The target was HigB, the mRNA interferase of a toxin-antitoxin system from the Bacteroidota/Chlorobiota group.

Target sequence: MRVNLIKEVTIRKFAQKHAPSANAFANWIFTIKNADWKFPEDVKKTFNSAYFLGQSSRKIVFDVGGNKYRVICSYHFGVNNVFPFVSWIGTHAEYTELCKRGEQFEAENFQNYV

Starting minibinder, 89 residues: GLEELRTLLAKLREDLAIMREAARENGFDEKMARVMERRRRARAAGEEPEPPTADERSAMIFNFWKRQVEREIAETRAQIAALGGTEDQ

Co-folded model of the target and the binder:
């Protein structure tokens, strides 16, 4: 299925603040947009270090730039397209702090859809 | 700067166009309308609404993200206007 990366602007904003990250994220964006995923498990075929957070969060975590950066995407597998939504981006250290607070799972609160 | 904001706005508008097409293909507006009507009726009756189906949950998640993109478009437009620029018109 075609991969439609949504909220790519979040990466662009991060790269503006972290100029050394620009090439790593350019490569990540290119790779993900040319991927062909039918099932969530296919993500690991494209990014072998990617992992699912669990707890029904529907989130995938990517290592970018040789473990320097983390991207969290929420995902939706549609009929003909798959949609990774860029939910969070930061350095490895920022990701560690996020996890200490248990905040890595927060992006899908159905009560806020109304 | 201004040119960077215009680039961000163009990217966000591309995202929204893709999401709107997907919403049409999958009938998400109709599914959202059903969920909202069911909740309104249950609230009026003092009852707990039935949980959404898998398809309805997919529509709810997708609609949440579409709203986030729409909000960021509005914010980016406001920033362009605050700098006295146009939206690349």
């Amino acid at each position: 299925m075609r991969v439609n990366l949504i909220k790519e602007v979040t990466i662009r904003k991060f790269a503006q603040k972290h100029a050394p990250s620009a090439n790593a994220f350019a490569n990540w964006i290119f790779t993900i947009k040319n991927a062909d995923w039918k099932f969530p498990e296919d993500v690991k075929k494209t990014f072998n270090s990617a992992y699912f957070l669990g707890q029904s969060s529907r989130k995938i975590v990517f290592d970018v730039g040789g473990n320097k950066y983390r991207v969290i995407c929420s995902y939706h597998f549609g009929v003909n397209n798959v949609f990774p939504f860029v939910s969070w981006i930061g350095t490895h250290a920022e990701y560690t702090e996020l996890c200490k607070r248990g905040e890595q799972f927060e992006a899908e609160n159905f009560q806020n859809y109304v | 700067g201004l040119e960077e904001l215009r680039t961000l706005l163009a990217k966000l508008r591309e995202d929204l166009a893709i999401m709107r097409e997907a919403a049409r293909e999958n009938g998400f507006d109709e599914k959202m309308a059903r969920v909202m009507e069911r909740r309104r009726r249950a609230r009026a009756a003092g009852e707990e609404p039935e949980p959404p189906t898998a398809d309805e949950r997919s529509a709810m998640i997708f609609n949440f993200w579409k709203r986030q993109v729409e909000r960021e478009i509005a914010e980016t437009r406001a920033q362009i206007a605050a700098l006295g620029g146009t939206e690349d018109q």

The site on the target centred on the strand residues His76, Phe83 and Phe85, with Ile6 in a nearby loop. Around this largely nonpolar patch lay the positive charges of Lys7, Lys13 and Arg58. The binder faced it mainly with helices 1 and 3.

Binding was never measured; every structure and outcome here came from a predictive model. Each design was made from, and compared with, the best one so far, called the parent sequence.

Applied to the starting binder, Phe64Ala with Glu72Arg was predicted to be detrimental to binding. In helix 3 of the parent sequence, Phe64 rested against target Tyr113, and Glu72 formed salt bridges with target Lys7 and Lys13. The variant had no reliable placement. Losing the ring or putting a positive charge beside two lysines could each have been responsible.

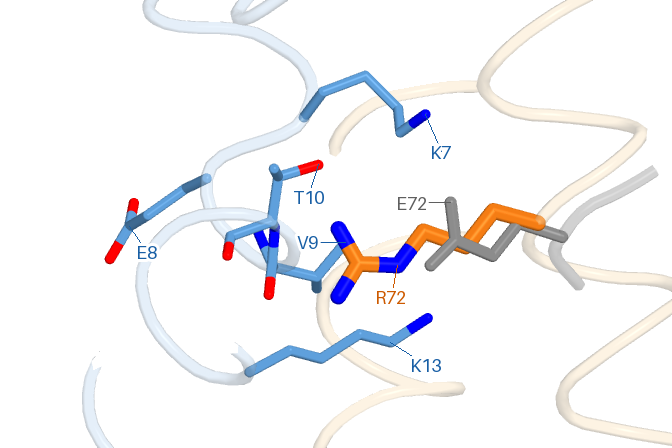
Glu72Arg, overlaid on the parent's pose near target Lys7 and Lys13, with the old side chain in gray, the new one in orange and target residues in blue. Only one of the repeated predictions is pictured each time, with dashes for its possible hydrogen bonds; some don't hold up in repeat predictions, and the text doesn't count them.

By the model's reckoning, the design with Arg57Pro and Glu72Pro was a weaker binder than the parent sequence. Removing binder Arg57 might have eased repulsion from target Arg58, but the acid at 72 went too, and no convincing complex emerged. Proline lacks the amide hydrogen that helices use for hydrogen bonding, so helix 3 may also have been distorted.

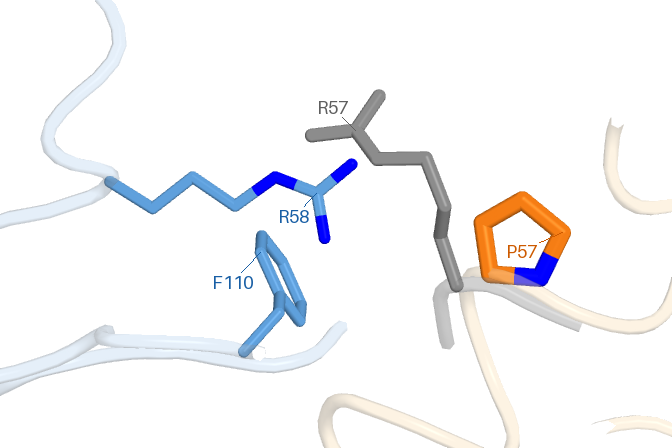
Arg57Pro, overlaid on the parent's pose near target Arg58 and Phe110.

Phe64Asn with Glu72Asp left the predicted stability of the complex about unchanged. Asn64 found no consistent partner, and the shorter Asp72 reached target Lys7 but not Lys13. The binder shifted, and its Met60, Phe62 and Trp65 lost contact with target Phe110, Phe85 and Lys7, respectively. The contacts did not explain why these losses were tolerated. The parent sequence was retained.

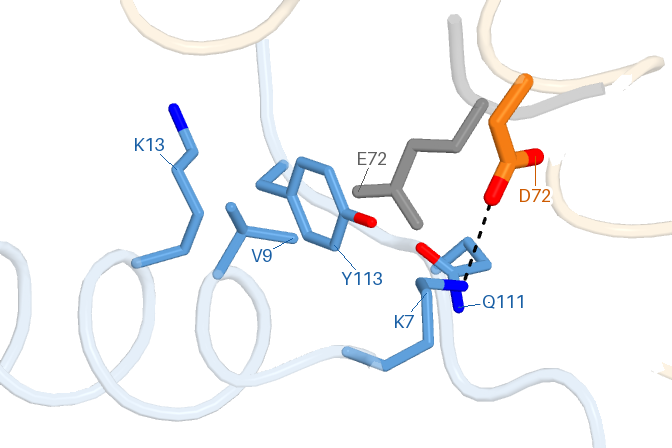
Glu72Asp, with target Lys7, Val9 and Lys13.

For Glu56Gln with Phe64Gly, the prediction was weakened binding. Binder Glu56 had no lasting contact to lose, whereas glycine at 64 removed the whole side chain that had met target Tyr113. Glycine also tends to loosen helices, which may have contributed to the uncertain placement of this design.

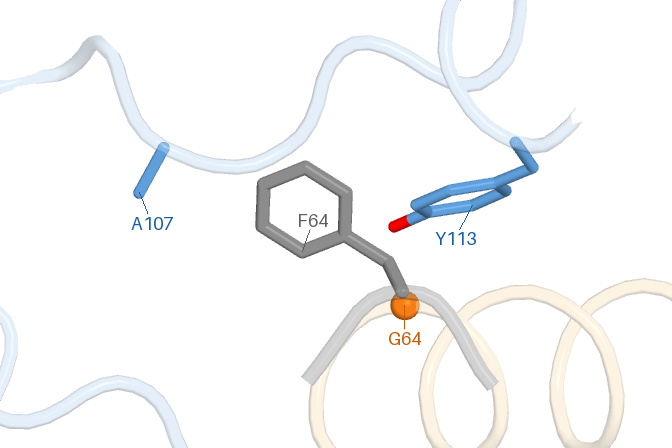
Phe64Gly, overlaid on the parent's pose near target Ala107 and Tyr113.

Carrying Phe64Ala alone, the binder was predicted to bind worse than the parent sequence, and its position was again unresolved. Alanine suits a helix well, so the likelier cause was lost packing against target Tyr113. The tolerated design with Asn64 and Asp72 suggested, however, that a shifted binder could manage without the ring.

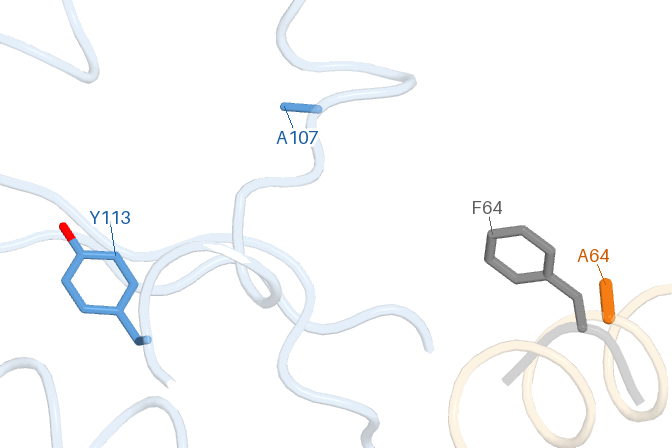
Phe64Ala, with target Ala107 and Tyr113.

With Asp15Glu and Trp65Thr, the modelled binder held the target less firmly. Asp15 in helix 1 had touched target Ile6 and hydrogen bonded to the backbone of Lys7, while Trp65 in helix 3 had spanned target Lys7, Ser74, Phe85 and Ser87. No dependable arrangement remained. Threonine probably could not cover that surface, and a longer acid may have misplaced the hydrogen bond, but the effects were not separated.

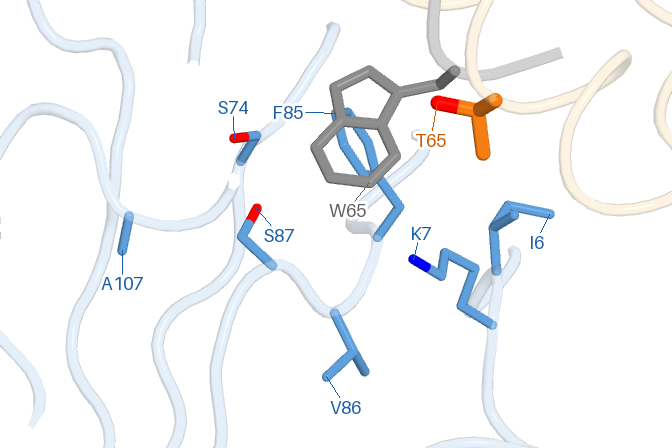
Trp65Thr, with target Lys7, Ser74, Phe85 and Ser87.

Glu4Pro was predicted to be detrimental to binding. Binder Glu4, near the start of helix 1, had only grazed target Gln16, so that contact hardly accounted for the loss of a well-defined complex. Proline may instead have disturbed the first turn of the helix.

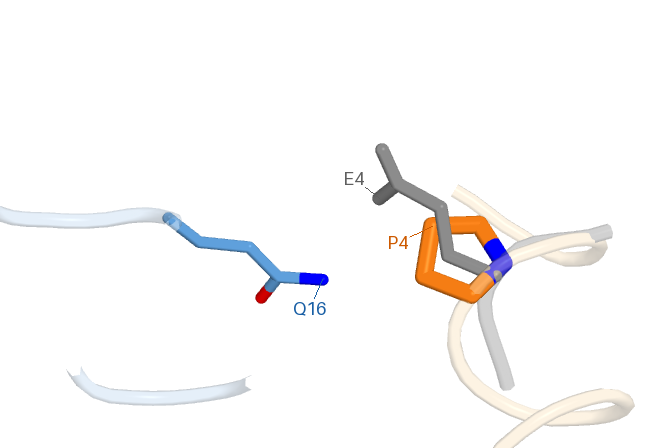
Glu4Pro, overlaid on the parent's pose near target Gln16.

The model judged the Phe62Gln design a weaker binder than the parent sequence. Phe62 had projected from helix 3 into the target's aromatic cluster of His76, Phe83 and Phe85. A flexible polar amide was presumably a poor substitute among those rings, and the variant could not be placed with certainty.

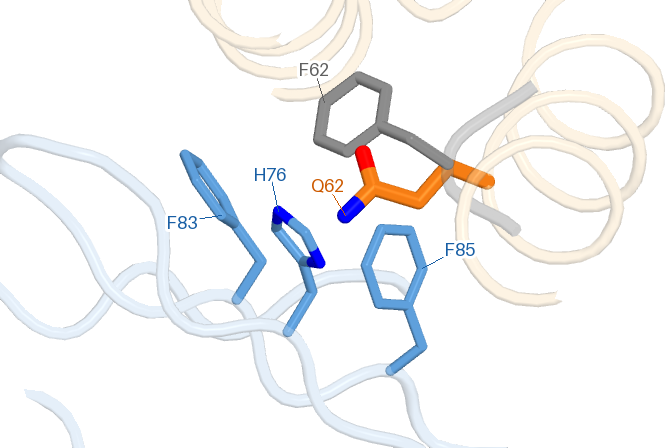
Phe62Gln, with target His76, Phe83 and Phe85.

The computed outcome of Arg39Ala with Ser58Asp was a more stable complex. Ser58 in helix 3 had only brushed target His76, whereas Asp58 formed a salt bridge with target Arg58. In helix 2, Ala39 gave up a marginal contact with target Val114, and elsewhere binder Lys11 gained a salt bridge with target Glu8. The new charge pairs offered a plausible explanation, although neither substitution was tried alone. This design became the parent sequence.

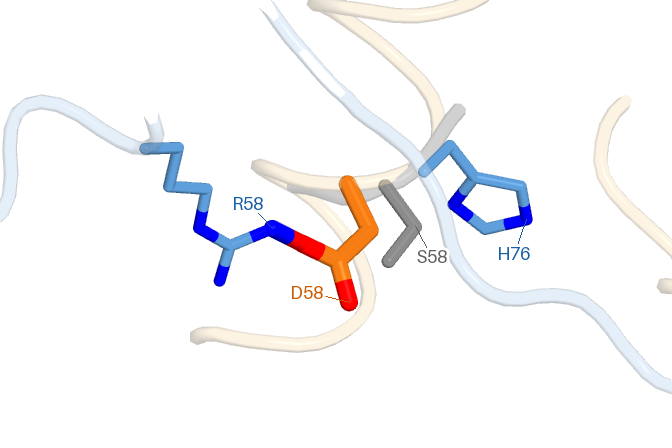
Ser58Asp, with target Arg58 and His76.

For Trp65Met with Glu72Arg, predicted binding was greatly weakened, with no trustworthy bound structure. Methionine was hydrophobic but lacked the broad face that Trp65 had laid across target Lys7, Ser74, Phe85 and Ser87. Arginine replaced an acid paired with target Lys7, so packing and charge complementarity probably suffered together.

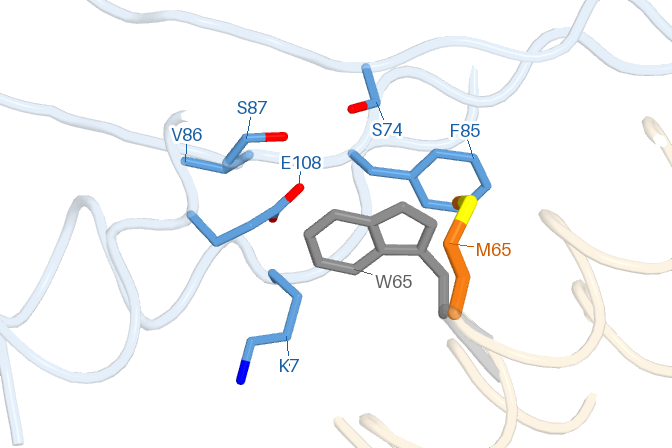
Trp65Met, overlaid on the parent's pose near target Lys7, Ser74, Phe85 and Ser87.

Carrying Leu8Glu and Asn26Asp, both in helix 1, the binder was expected to bind better than the parent sequence. Binder Glu8 kept leucine's contact with target Val9, presumably through its methylene groups. Asn26 had merely skimmed target His76, Gly78 and Val79, but Asp26 hydrogen bonded to His76 and the backbone of Val79. A carboxylate is a strong acceptor and may have secured this edge of the site. Both substitutions were carried forward.

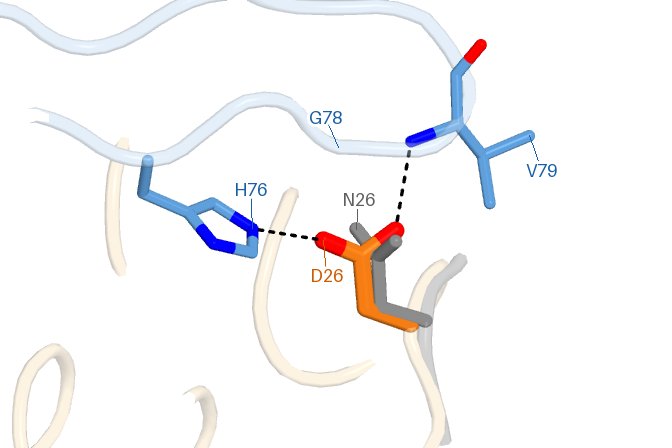
Asn26Asp, with target His76, Gly78 and Val79.

With Arg57Ile and Asp58Gln, the binder was predicted to hold the target far less firmly. Binder Arg57 had lain against target Phe110, close to the like charge of target Arg58, with which binder Asp58 formed a salt bridge. The variant had no clear binding position. Any relief from repulsion was apparently outweighed, perhaps because neutral glutamine could not replace the ion pair.

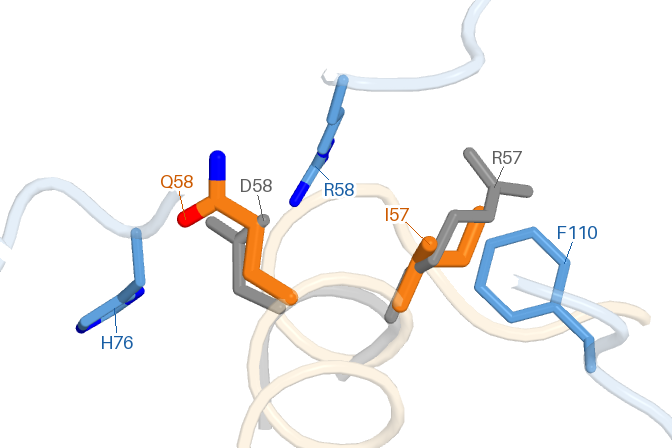
Asp58Gln and Arg57Ile, overlaid on the parent's pose near target Arg58, His76 and Phe110.

Applied together, Glu4Met and Glu72Arg were predicted to be highly detrimental to binding. In this parent sequence, Glu4 hydrogen bonded to target Gln16, and Glu72 bridged target Lys7 and Lys13. Neither replacement suited those roles, and the complex was poorly defined. Repulsion from the lysines would fit all three designs containing Arg72, but each had a second substitution.

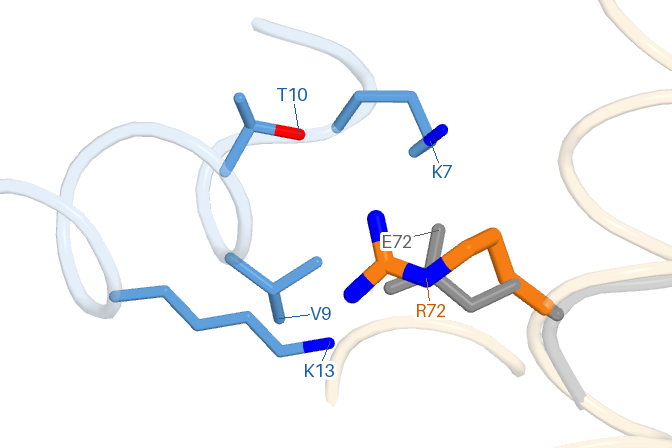
Glu72Arg, overlaid on the parent's pose near target Lys7, Val9 and Lys13.

By the model's reckoning, Ala22Lys made a weaker binder than the parent sequence. Lysine in helix 1 still touched target Phe83, as alanine had. However, binder Asp26 lost its hydrogen bonds to target His76 and Val79, and binder Phe28 came away from His76. The long side chain probably crowded its neighbours, illustrating how a substitution can keep its own contact while costing others.

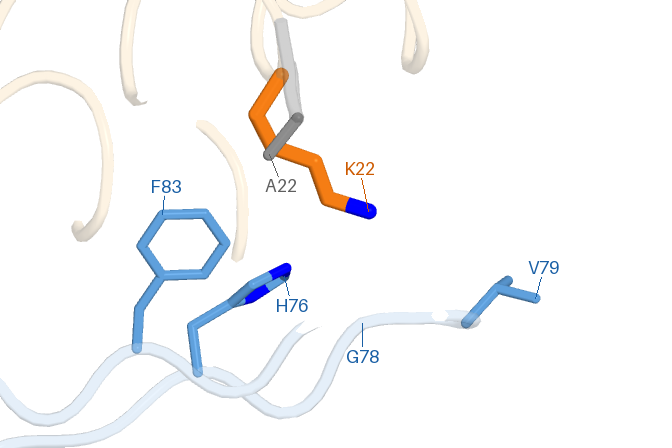
Ala22Lys, with target His76, Gly78, Val79 and Phe83.

Ile61Leu with Val69Ile, both in helix 3, left the modelled complex about as stable as before. Ile61 had contacted target Arg58 and Tyr113, whereas Leu61 only just reached Tyr75. Ile69 preserved valine's contact with target Lys7, and binder Lys11 gained one with target Val9. These conservative exchanges seemed to balance out, and neither was kept.

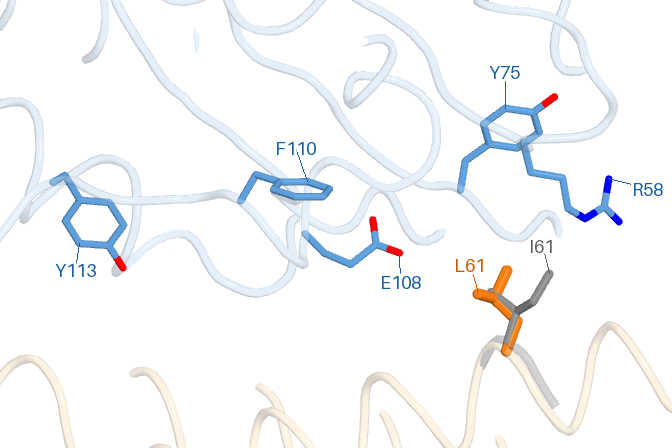
Ile61Leu, with target Arg58, Tyr75 and Tyr113.

For Phe64Ser, the prediction was much weaker binding than with the parent sequence. A small polar group replaced the ring against target Tyr113, and the model found no secure fit. As with alanine, this suggested that the binder relied on bulk here, though the earlier design with Asn64 and Asp72 remained an unexplained exception.

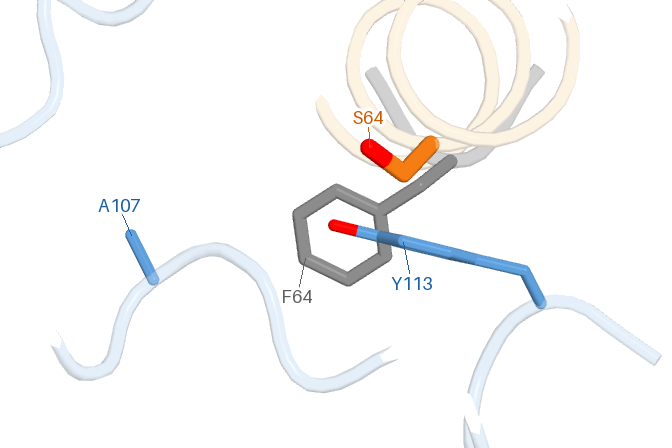
Phe64Ser, overlaid on the parent's pose near target Ala107 and Tyr113.

Carrying Phe28Met in helix 2, the binder was predicted to bind better than the parent sequence. Methionine kept the contact with target His76, while binder Asp58 now also packed against that histidine and hydrogen bonded to it. Binder Lys11 gained packing against target Glu8. The slimmer, more flexible side chain may have let Asp58 approach His76. This substitution was kept.

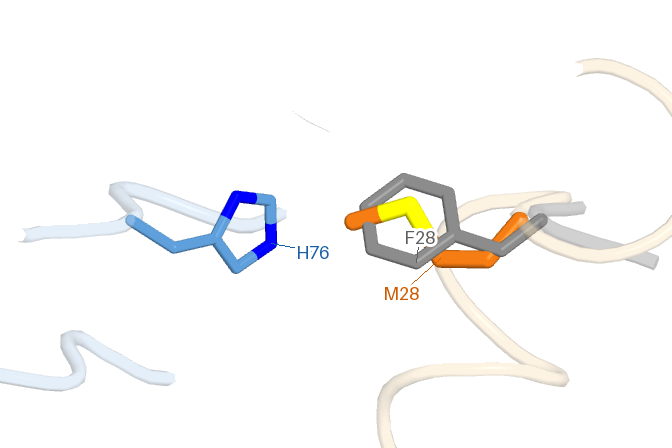
Phe28Met, with target His76.

With Glu8Arg and Gln68Glu, the modelled binder held the target far less firmly. In the parent sequence, Glu8 lay against target Val9 and formed a salt bridge with Lys13, while Gln68 in helix 3 had no regular partner. The variant's placement was unreliable. Charge reversal beside target Lys13 was the more obvious explanation, although an effect of Glu68 could not be excluded.

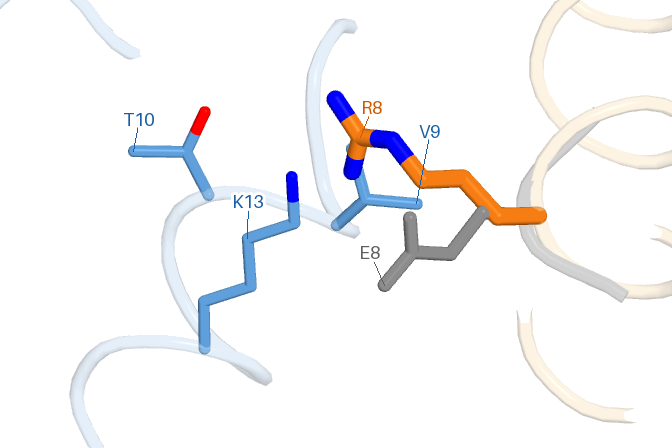
Glu8Arg, overlaid on the parent's pose near target Val9, Thr10 and Lys13.

The best design overall combined Leu8Glu, Asn26Asp, Phe28Met, Arg39Ala and Ser58Asp, and was predicted to bind far better than the starting binder.

Final sequence: GLEELRTELAKLREDLAIMREAAREDGMDEKMARVMERARRARAAGEEPEPPTADERDAMIFNFWKRQVEREIAETRAQIAALGGTEDQ

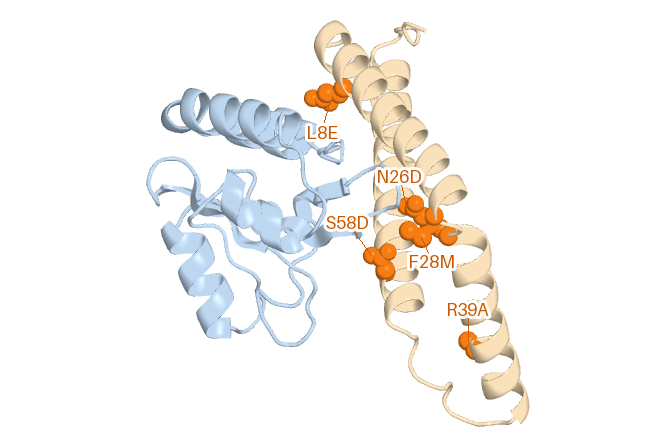
The whole final complex, with the target in pale blue, the binder in pale orange and side chains that differ from the start as orange spheres.

Against this target, the predictions favored a binder with an aromatic centre on helix 3. Phe62 met target His76, Phe83 and Phe85, Trp65 covered the adjoining strand surface, and Phe64 lay against target Glu108 in the final complex, having earlier met Tyr113. Single substitutions supported the two phenylalanines, whereas Trp65 was changed only alongside other residues. Binder Ile18 and Met19 added nonpolar contacts but were never varied. Near target Phe83 and His76, the preferred side chains were a small alanine at 22 and a flexible methionine at 28.

Around that centre, the predictions favored acids, although the evidence came from paired substitutions. Binder Glu8 faced target Lys13, Glu72 faced Lys7 and Lys13, and Asp58 faced Arg58, while binder Asp15 and Asp26 hydrogen bonded to the target backbone. Similar aliphatic residues were tolerated at binder positions 61 and 69. The changes to avoid, as modelled, were arginine at 8 or 72, loss of the acid at 58, a long side chain at 22, proline in the contacting helices and, with one exception, replacement of the central rings by smaller or polar groups.